The target is dihydrofolate reductase from Bacteria candidate phyla.

Target sequence: MEQGMSSFICFIDAQWRIMTQGVLNAYFPEDLKTLRSNNRGRVLVLDVKTYSMLGSQIPKEITEVVILPEGFGNAAVYPAVDNLFNQDRDLFFIGDMLLYNAVVASIDRLYITQVDCQVDGMIKDSDSIFPEGELEQWECVSSSQYSESKGCSYPYSCREYKKKSL

Starting nanobody, numbered sequentially along the chain: QVQLVETGGGSVQAGDSLTLSCAASERTSSLYFLGWYRQVPGKEREPVAALNVGYDIPNYADSVEGRFTISRDNAKNTMYLRMSSLKPEDTAVYYCAAIKLISRYSIQYYWGQGTQVTVSS

Predicted complex (target, then binder):
Amino acid sequence: MEQGMSSFICFIDAQWRIMTQGVLNAYFPEDLKTLRSNNRGRVLVLDVKTYSMLGSQIPKEITEVVILPEGFGNAAVYPAVDNLFNQDRDLFFIGDMLLYNAVVASIDRLYITQVDCQVDGMIKDSDSIFPEGELEQWECVSSSQYSESKGCSYPYSCREYKKKSL
Amino acid sequence: QVQLVETGGGSVQAGDSLTLSCAASERTSSLYFLGWYRQVPGKEREPVAALNVGYDIPNYADSVEGRFTISRDNAKNTMYLRMSSLKPEDTAVYYCAAIKLISRYSIQYYWGQGTQVTVSS
């Protein structure tokens, strides 16, 4: 059975802290926003906090949303996600380092949107920091820089990575 | 407005089994998520077991995997947590929880009032 392509989408601040709450408009990769000739379903997999943050920003091209229960990091992800990986659909994961670590062995792409802001030390629902050294196993294949846009008062970059070839 | 009522808590000894029930005020098939959480006084509420209704696939916290089983009975609008091989560290107030999708972009959490489980060594 052929599996679809799986990606992790990550939104981070200037200090590499994963943003699971905030005012940032979500910037989704074009692969998620465009129709594909292969008719693959597009499944967005995320925790409830991220789902609430995104709301109507979830692209209409998403065919299914899988909402992971709150607090069920590795334990909650693997059984449900394994079933998804066995289907011919493209998977897009959005979450913190708990979700990333649970799926990293099985994903093909990493999309990082980095906002040039310093989120203060006030309430953070995620204390996860994306470790820069993790990128050593990823190859950056696209990078774009934006100064400001609708819904974002800060400059930001969008980077796409593929797993490095052996 | 989903109402959740837990029953089945009590005091047992280590190694015993206990089954918790969570009765929902509407069909469980209309809910997105059903789950159990527990809380020890002075600590944050932690996940125990969950069931994504669409996939009907259970998920468990590492500390209870192999000992606890989540299930549901759609005819009775009831979710269950069968707890076996209980340990003193399983002592907590157990809450059932549900998520209902209000729209594609909107959800609502519902919580029960909780039921006490006490496991003596």

All structures and binding effects here are a model's predictions, presumably reasonable but not measured.

How does the L34M, N59W, Y109E variant compare with the starting nanobody in predicted affinity?

Result: It outperforms it and becomes the parent sequence. In the binder's CDR2, Asn59 only grazes the target, whereas Trp59 lies against target Phe72, Val77 and Pro79 and hydrogen-bonds to the Val77 backbone. A broad ring plausibly suits this nonpolar patch. Binder Glu109 sits near the like-charged target Glu70, but the binder's framework Arg45 gains a salt bridge to Glu70. Binder Met34 makes no steady contact, and no mutation can take sole credit.

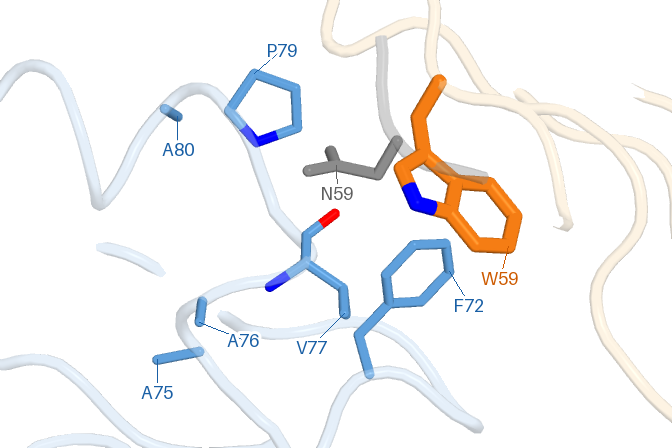
N59W near target Phe72, Val77 and Pro79, with the old side chain gray, the new one orange and target residues blue. In every panel, a dashed line is a polar contact in that particular model; only those that persist from model to model count as bonds in the text.

Is the Y32F, Y55K, S103L, R104Y variant expected to keep, gain or lose binding?

Result: It is likely to lose a great deal, and the parent stays. The model cannot place this variant reliably. In the parent, binder Tyr32 hydrogen-bonds to the backbone of target Ile67, Tyr55 to target Glu64, and Arg104 to the backbone of target Lys60 and Ile62. Disturbing these polar links together may explain the loss.

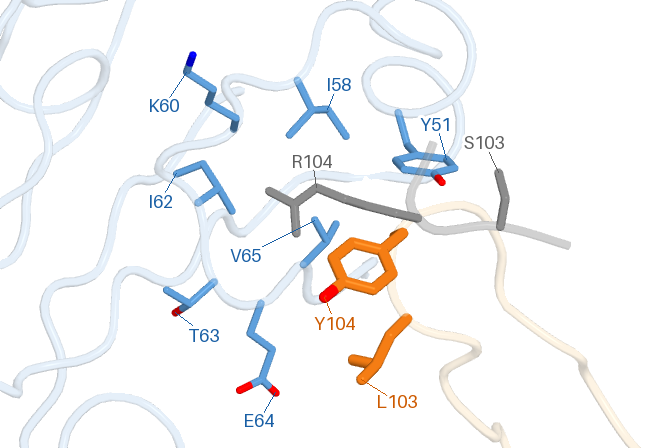
R104Y and S103L near target Tyr51, Lys60 and Ile62.

Suppose N52F, V53I and P58I were present. Would the predicted binding be poorer?

Result: No, better, and all three join the parent sequence. In CDR2, binder Asn52 hydrogen-bonds to target Tyr78, while Phe52 instead nestles against target Pro69, Phe72 and Ala80. This nonpolar packing may outweigh that bond and the one binder Trp59 loses to target Val77. Binder Ile53 and Ile58 make no lasting contact, though indirect effects remain possible.

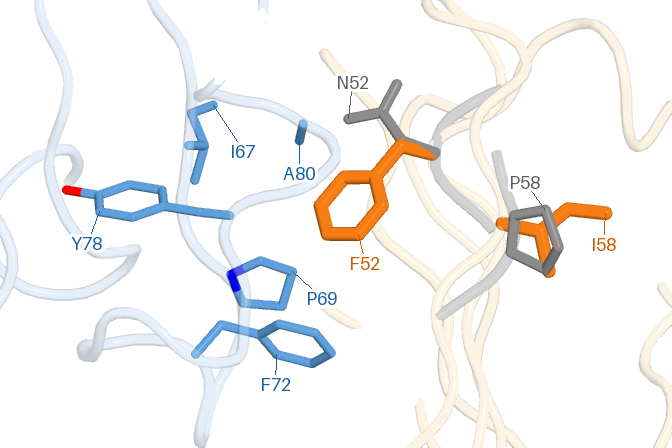
N52F and P58I near target Pro69, Phe72, Tyr78 and Ala80.

Are F33M, Y105S and E109Y together predicted to be favourable or unfavourable for binding?

Result: Strongly unfavourable, so they are dropped. No dependable complex emerges. The parent's Phe33, in CDR1, covers target Pro69 and Phe72, and its Tyr105, in CDR3, rests on the target loop at Gly55, Ser56 and Ile58. Flexible methionine and small serine probably replace those flat rings poorly.

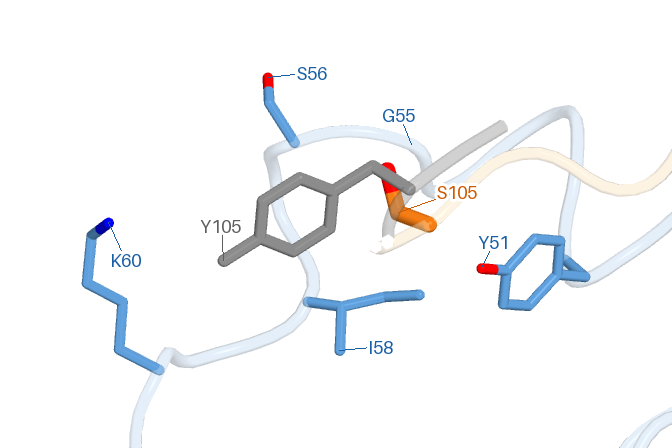
Y105S, laid onto the parent's pose, near target Gly55, Ser56 and Ile58.

Is the Y32N, F52S, Y105R variant predicted to improve on the parent sequence?

Result: No, it is a long way backward and is discarded. Its position on the target is uncertain. Three binder rings give way to polar side chains, presumably sacrificing packing on target Ile67, on Pro69 and Phe72, and on the Gly55 loop.

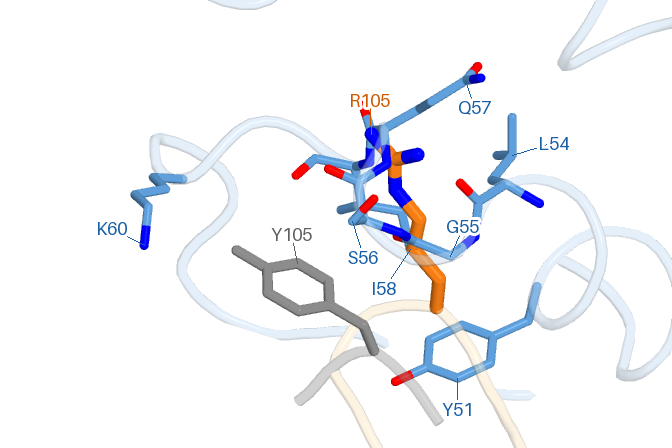
Y105R, laid onto the parent's pose, near target Gly55, Ser56 and Ile58.

How does the Y32V, F33A, Y105I variant compare with the parent in predicted affinity?

Result: It falls far short and is not kept. No trustworthy binding mode is found. The replacements are nonpolar but smaller, which suggests that hydrophobicity alone cannot reproduce the parent's ring contacts with target Ile67, Pro69 and the Gly55 loop.

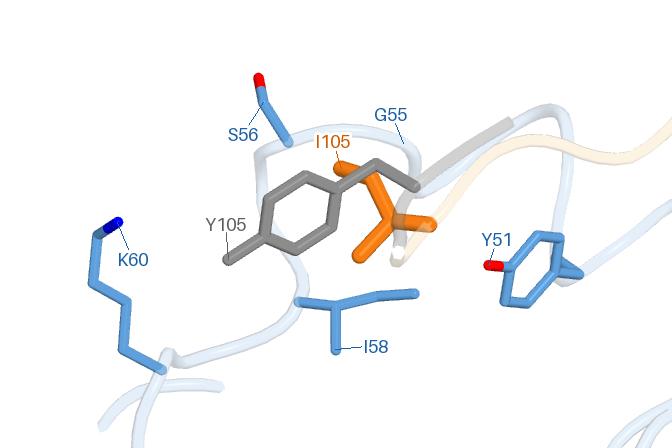
Y105I, laid onto the parent's pose, near target Tyr51, Gly55 and Ile58.

Should the F52L, I107P, E109Y variant keep, gain or lose binding?

Result: A heavy loss is predicted, leaving the parent in place. The modelled complex is unreliable. The parent's Ile107 leans on Val48 and Tyr51 in a target helix, and proline could both shrink that contact and distort CDR3. Leucine also removes the binder's Phe52 ring from target Pro69 and Phe72.

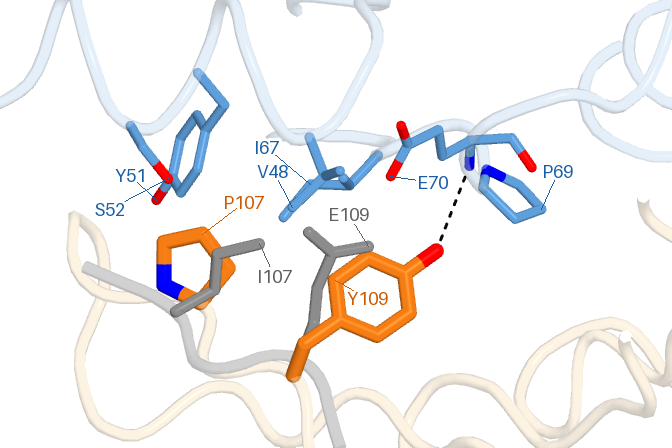
I107P and E109Y near target Val48, Tyr51 and Glu70.

With Y32D, F33Y, S103L and Y105P, would the nanobody be a poorer binder?

Result: Yes, it is predicted to be much poorer and is set aside. The model settles on no clear placement. Binder Asp32 would bring charge to nonpolar target Ile67, while binder Pro105 lacks both the ring and the backbone NH of a tyrosine whose backbone bonds to target Tyr51. Either could contribute.

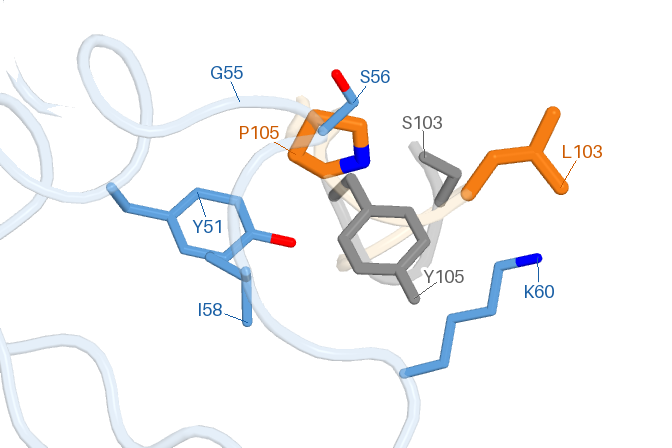
Y105P and S103L near target Tyr51, Gly55 and Ser56.

Do the predictions make F52L, W59N and E109Y favourable or unfavourable?

Result: Very unfavourable, and the parent stands. Binder Leu52 retains target Pro69 but lets go of Phe72 and Ala80. Binder Asn59 bonds to the backbone of target Ala76 and Ala80, yet leaves Phe72 and Pro79. Binder Tyr109 bonds to the backbone of target Glu70, but the binder's Arg45 salt bridge disappears. The new hydrogen bonds apparently do not repay these losses.

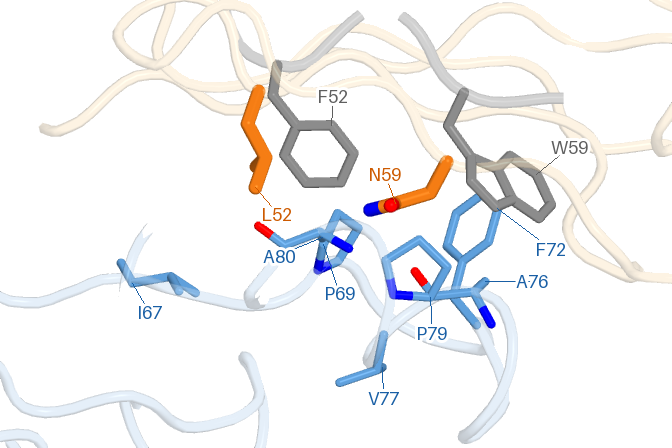
W59N and F52L near target Pro69, Phe72, Ala76 and Pro79.

Is the Y32N, F52Y, W59Y, E109T variant an expected improvement on the parent?

Result: No, it is a large setback and goes no further. Binder Asn32 loses tyrosine's packing and hydrogen bond at target Ile67. Binder Tyr52 keeps target Pro69 and bonds to the Ala76 backbone but leaves Phe72, while binder Tyr59 still covers Phe72 and Pro79. Binder Thr109 only brushes target Val48, and Arg45 loses its salt bridge. Keeping rings in CDR2 seems insufficient amid these changes.

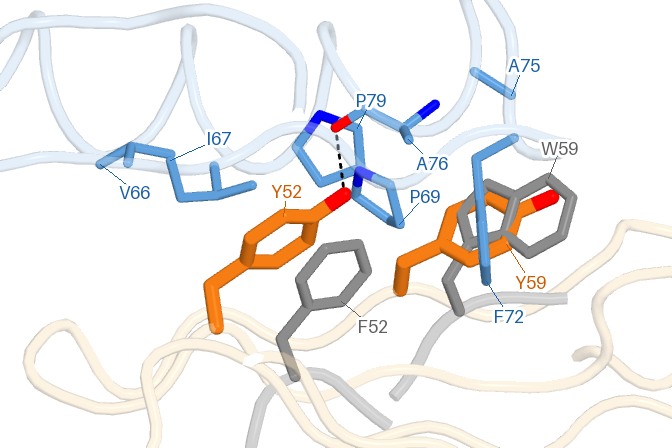
F52Y and W59Y near target Pro69, Phe72, Ala76 and Pro79.

How does the G54K, I99L, I102L, Q108G variant compare with the parent in predicted affinity?

Result: It does better, and all four mutations enter the parent sequence. In CDR3, binder Ile99 touches target Pro69, whereas Leu99 reaches both Pro69 and Val48, and binder Glu109 leaves Val48. Leucine's different branching may fit this nonpolar spot better. The other three positions have no steady target contact, so their share is unknown.

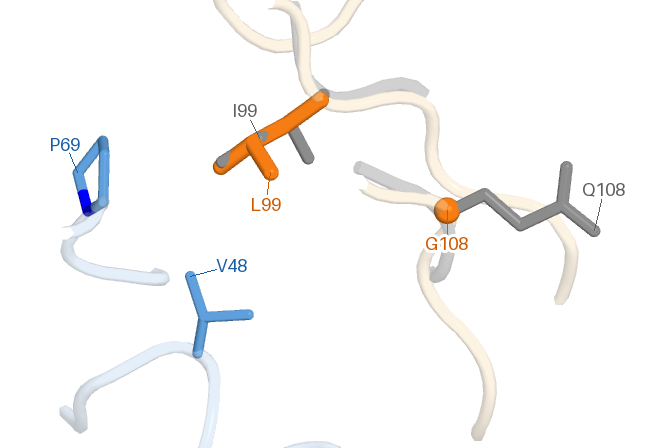
I99L and Q108G near target Val48 and Pro69.

Is the Y32D, S103V, R104I variant expected to keep, gain or lose binding?

Result: It is likely to lose badly and is rejected. No convincing complex is modelled. The parent's Arg104 bonds to the backbone of target Pro59 and Ile62, which isoleucine's side chain cannot do. Binder Asp32 also gives up the ring against target Ile67, so the cause is ambiguous.

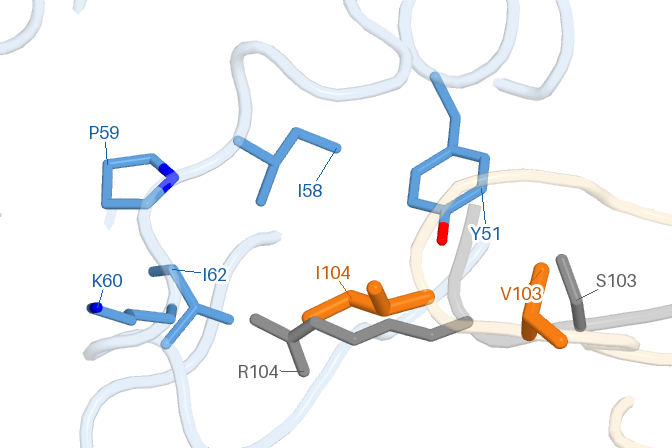
R104I and S103V near target Tyr51, Pro59 and Ile62.

Suppose W59F, L99W, Y105T and I107A were present. Would the predicted binding be poorer?

Result: Yes, far poorer, so the parent is retained. The placement is too uncertain to show contacts. Binder Trp99 might crowd target Val48 and Pro69, while the smaller Phe59, Thr105 and Ala107 could leave gaps at target Phe72, the Gly55 loop and Tyr51, respectively.

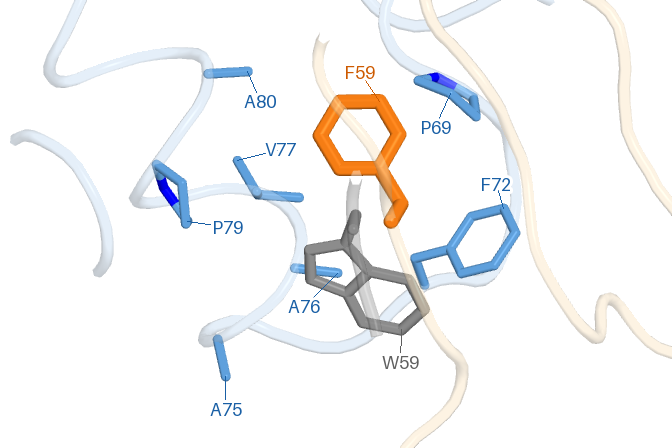
W59F near target Phe72 and Pro79.

Is the combination I57V, W59N, I107A, E109Y predicted to be favourable or unfavourable?

Result: Markedly unfavourable, and it is not adopted. Binder Ile57 lies on target Pro79 and Ala80, but Val57 merely skims Ala80. Binder Asn59 leaves target Phe72, and Ala107 keeps target Tyr51 but loses Ile67. Binder Tyr109 gains contacts with target Val48 and Glu70 as the Arg45 salt bridge breaks. Thinner nonpolar packing probably contributes.

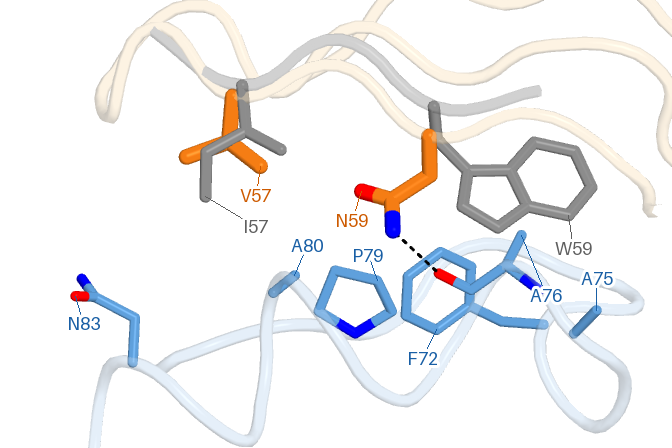
W59N and I57V near target Phe72, Pro79 and Ala80.

Is the L31F, W59N, E109Y variant predicted to improve on the parent sequence?

Result: No, it falls well behind, and the parent remains. Binder position 31 has no stable contact either way. Binder Asn59 trades target Phe72 and Pro79 for Val77, and Tyr109 bonds to the target Glu70 backbone. The binder also loses its Arg45 salt bridge, Phe52's contact with target Phe72 and Leu99's with target Pro69. Positions 59 and 109 again change together, so their effects cannot be separated.

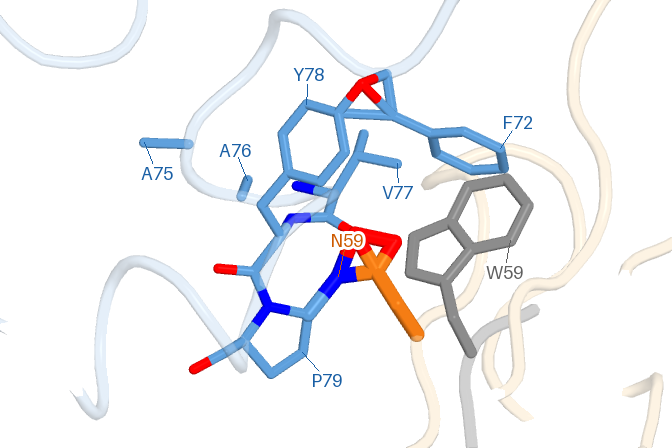
W59N near target Phe72, Val77 and Pro79.

How does the Y32W, F52I, R104I variant compare with the parent in predicted affinity?

Result: It trails by a wide margin and is dropped. The model finds no reliable arrangement. Binder Trp32 may fit the target strand at Ile67 less well than tyrosine, Ile52 offers no ring to target Phe72, and Ile104 cannot supply arginine's side-chain hydrogen bonds.

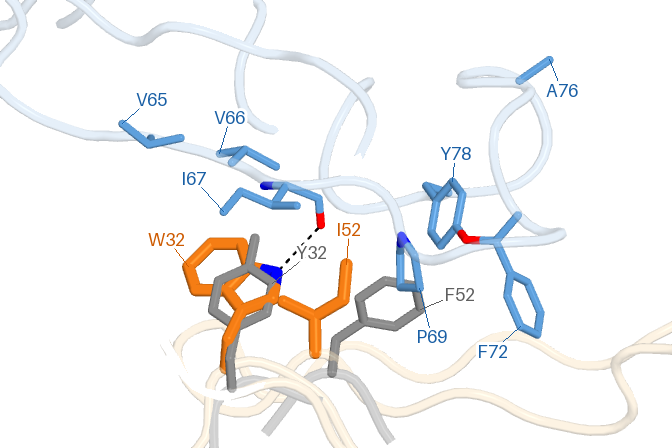
Y32W and F52I near target Ile67, Pro69 and Phe72.

Should the Y32W, A50L, Y105K variant keep, gain or lose binding?

Result: A steep loss is expected, and the parent is unchanged. Where this variant sits is unresolved. Binder Ala50 only just reaches target Phe72, but leucine might crowd nearby rings. The variant also replaces the binder tyrosines on target Ile67 and the Gly55 loop, which could matter more.

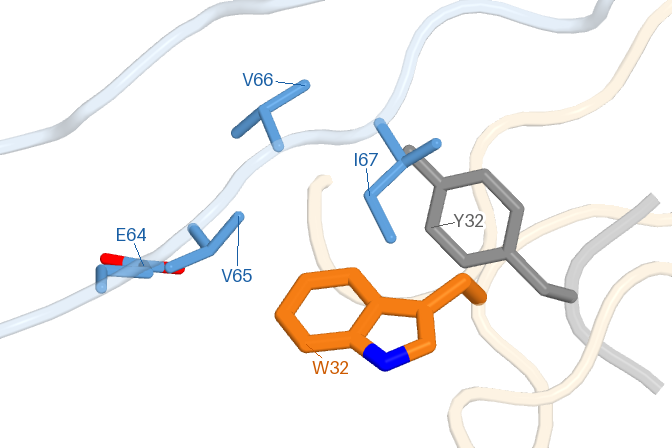
Y32W near target Val65, Val66 and Ile67.

With F33V, Y55D and S103P, would the nanobody be a poorer binder?

Result: Yes, it is predicted to be much poorer and is not kept. Binder Tyr55 hydrogen-bonds to target Glu64, whereas Asp55 puts a negative charge beside it, probably causing repulsion. Binder Val33 keeps target Pro69 but loses Phe72, and Pro103 gives up serine's faint touch on target Tyr51. The binder's Arg45 salt bridge also goes, even with Glu109 present.

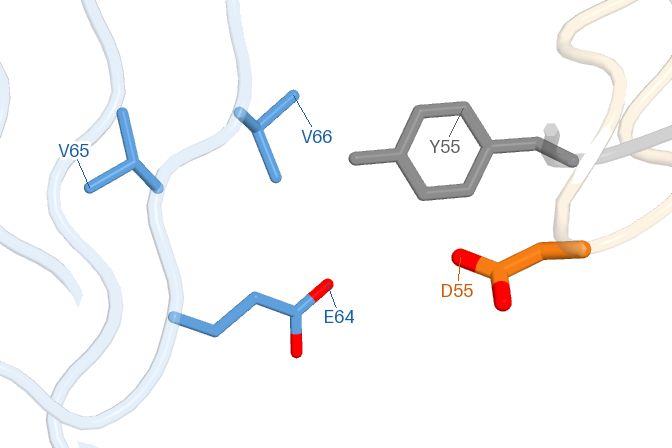
Y55D near target Glu64, Val65 and Val66.

The best design carries L34M, N52F, V53I, G54K, P58I, N59W, I99L, I102L, Q108G and Y109E. It is predicted to bind far better than the start, with moderate confidence in the modelled interface.

Its sequence: QVQLVETGGGSVQAGDSLTLSCAASERTSSLYFMGWYRQVPGKEREPVAALFIKYDIIWYADSVEGRFTISRDNAKNTMYLRMSSLKPEDTAVYYCAALKLLSRYSIGEYWGQGTQVTVSS

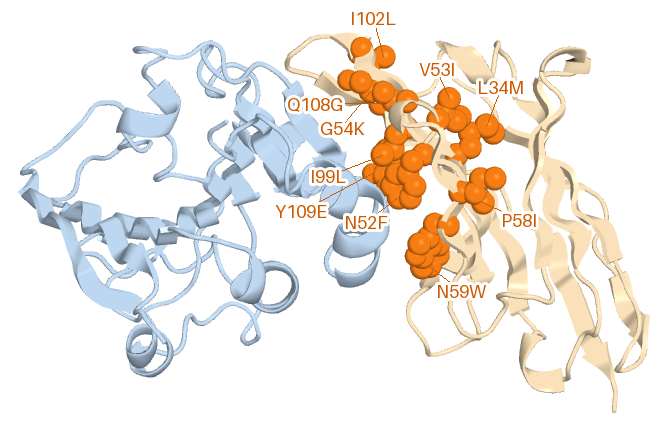
The whole final complex, with the target pale blue, the binder pale orange and side chains that differ from the start as orange spheres.

The predictions favour broad nonpolar cover of target Pro69, Phe72 and Pro79, supplied by binder rings at Phe33, Phe52 and Trp59. Aliphatic binder residues fill in around them: Ile57 on target Pro79 and Ala80, Leu99 on Val48 and Pro69, and Ile107 on Tyr51 and Ile67. Binder Tyr105 lays another ring on target Gly55 and Ser56.

They also favour keeping the binder's polar links: Tyr32 to the target Ile67 backbone, Tyr55 to Glu64, Arg104 to Tyr51 and the Pro59 and Ile62 backbone, and framework Tyr37 and Arg45 to Glu70. Binder Glu109 accompanies every improved design, although its contacts do not explain why.

The predictions argue against shrinking the binder's packing side chains, replacing Tyr32 or Tyr105, placing an acid beside target Glu64, or introducing proline at the CDR3 contacts. Because every step combines mutations, each of these preferences is an inference.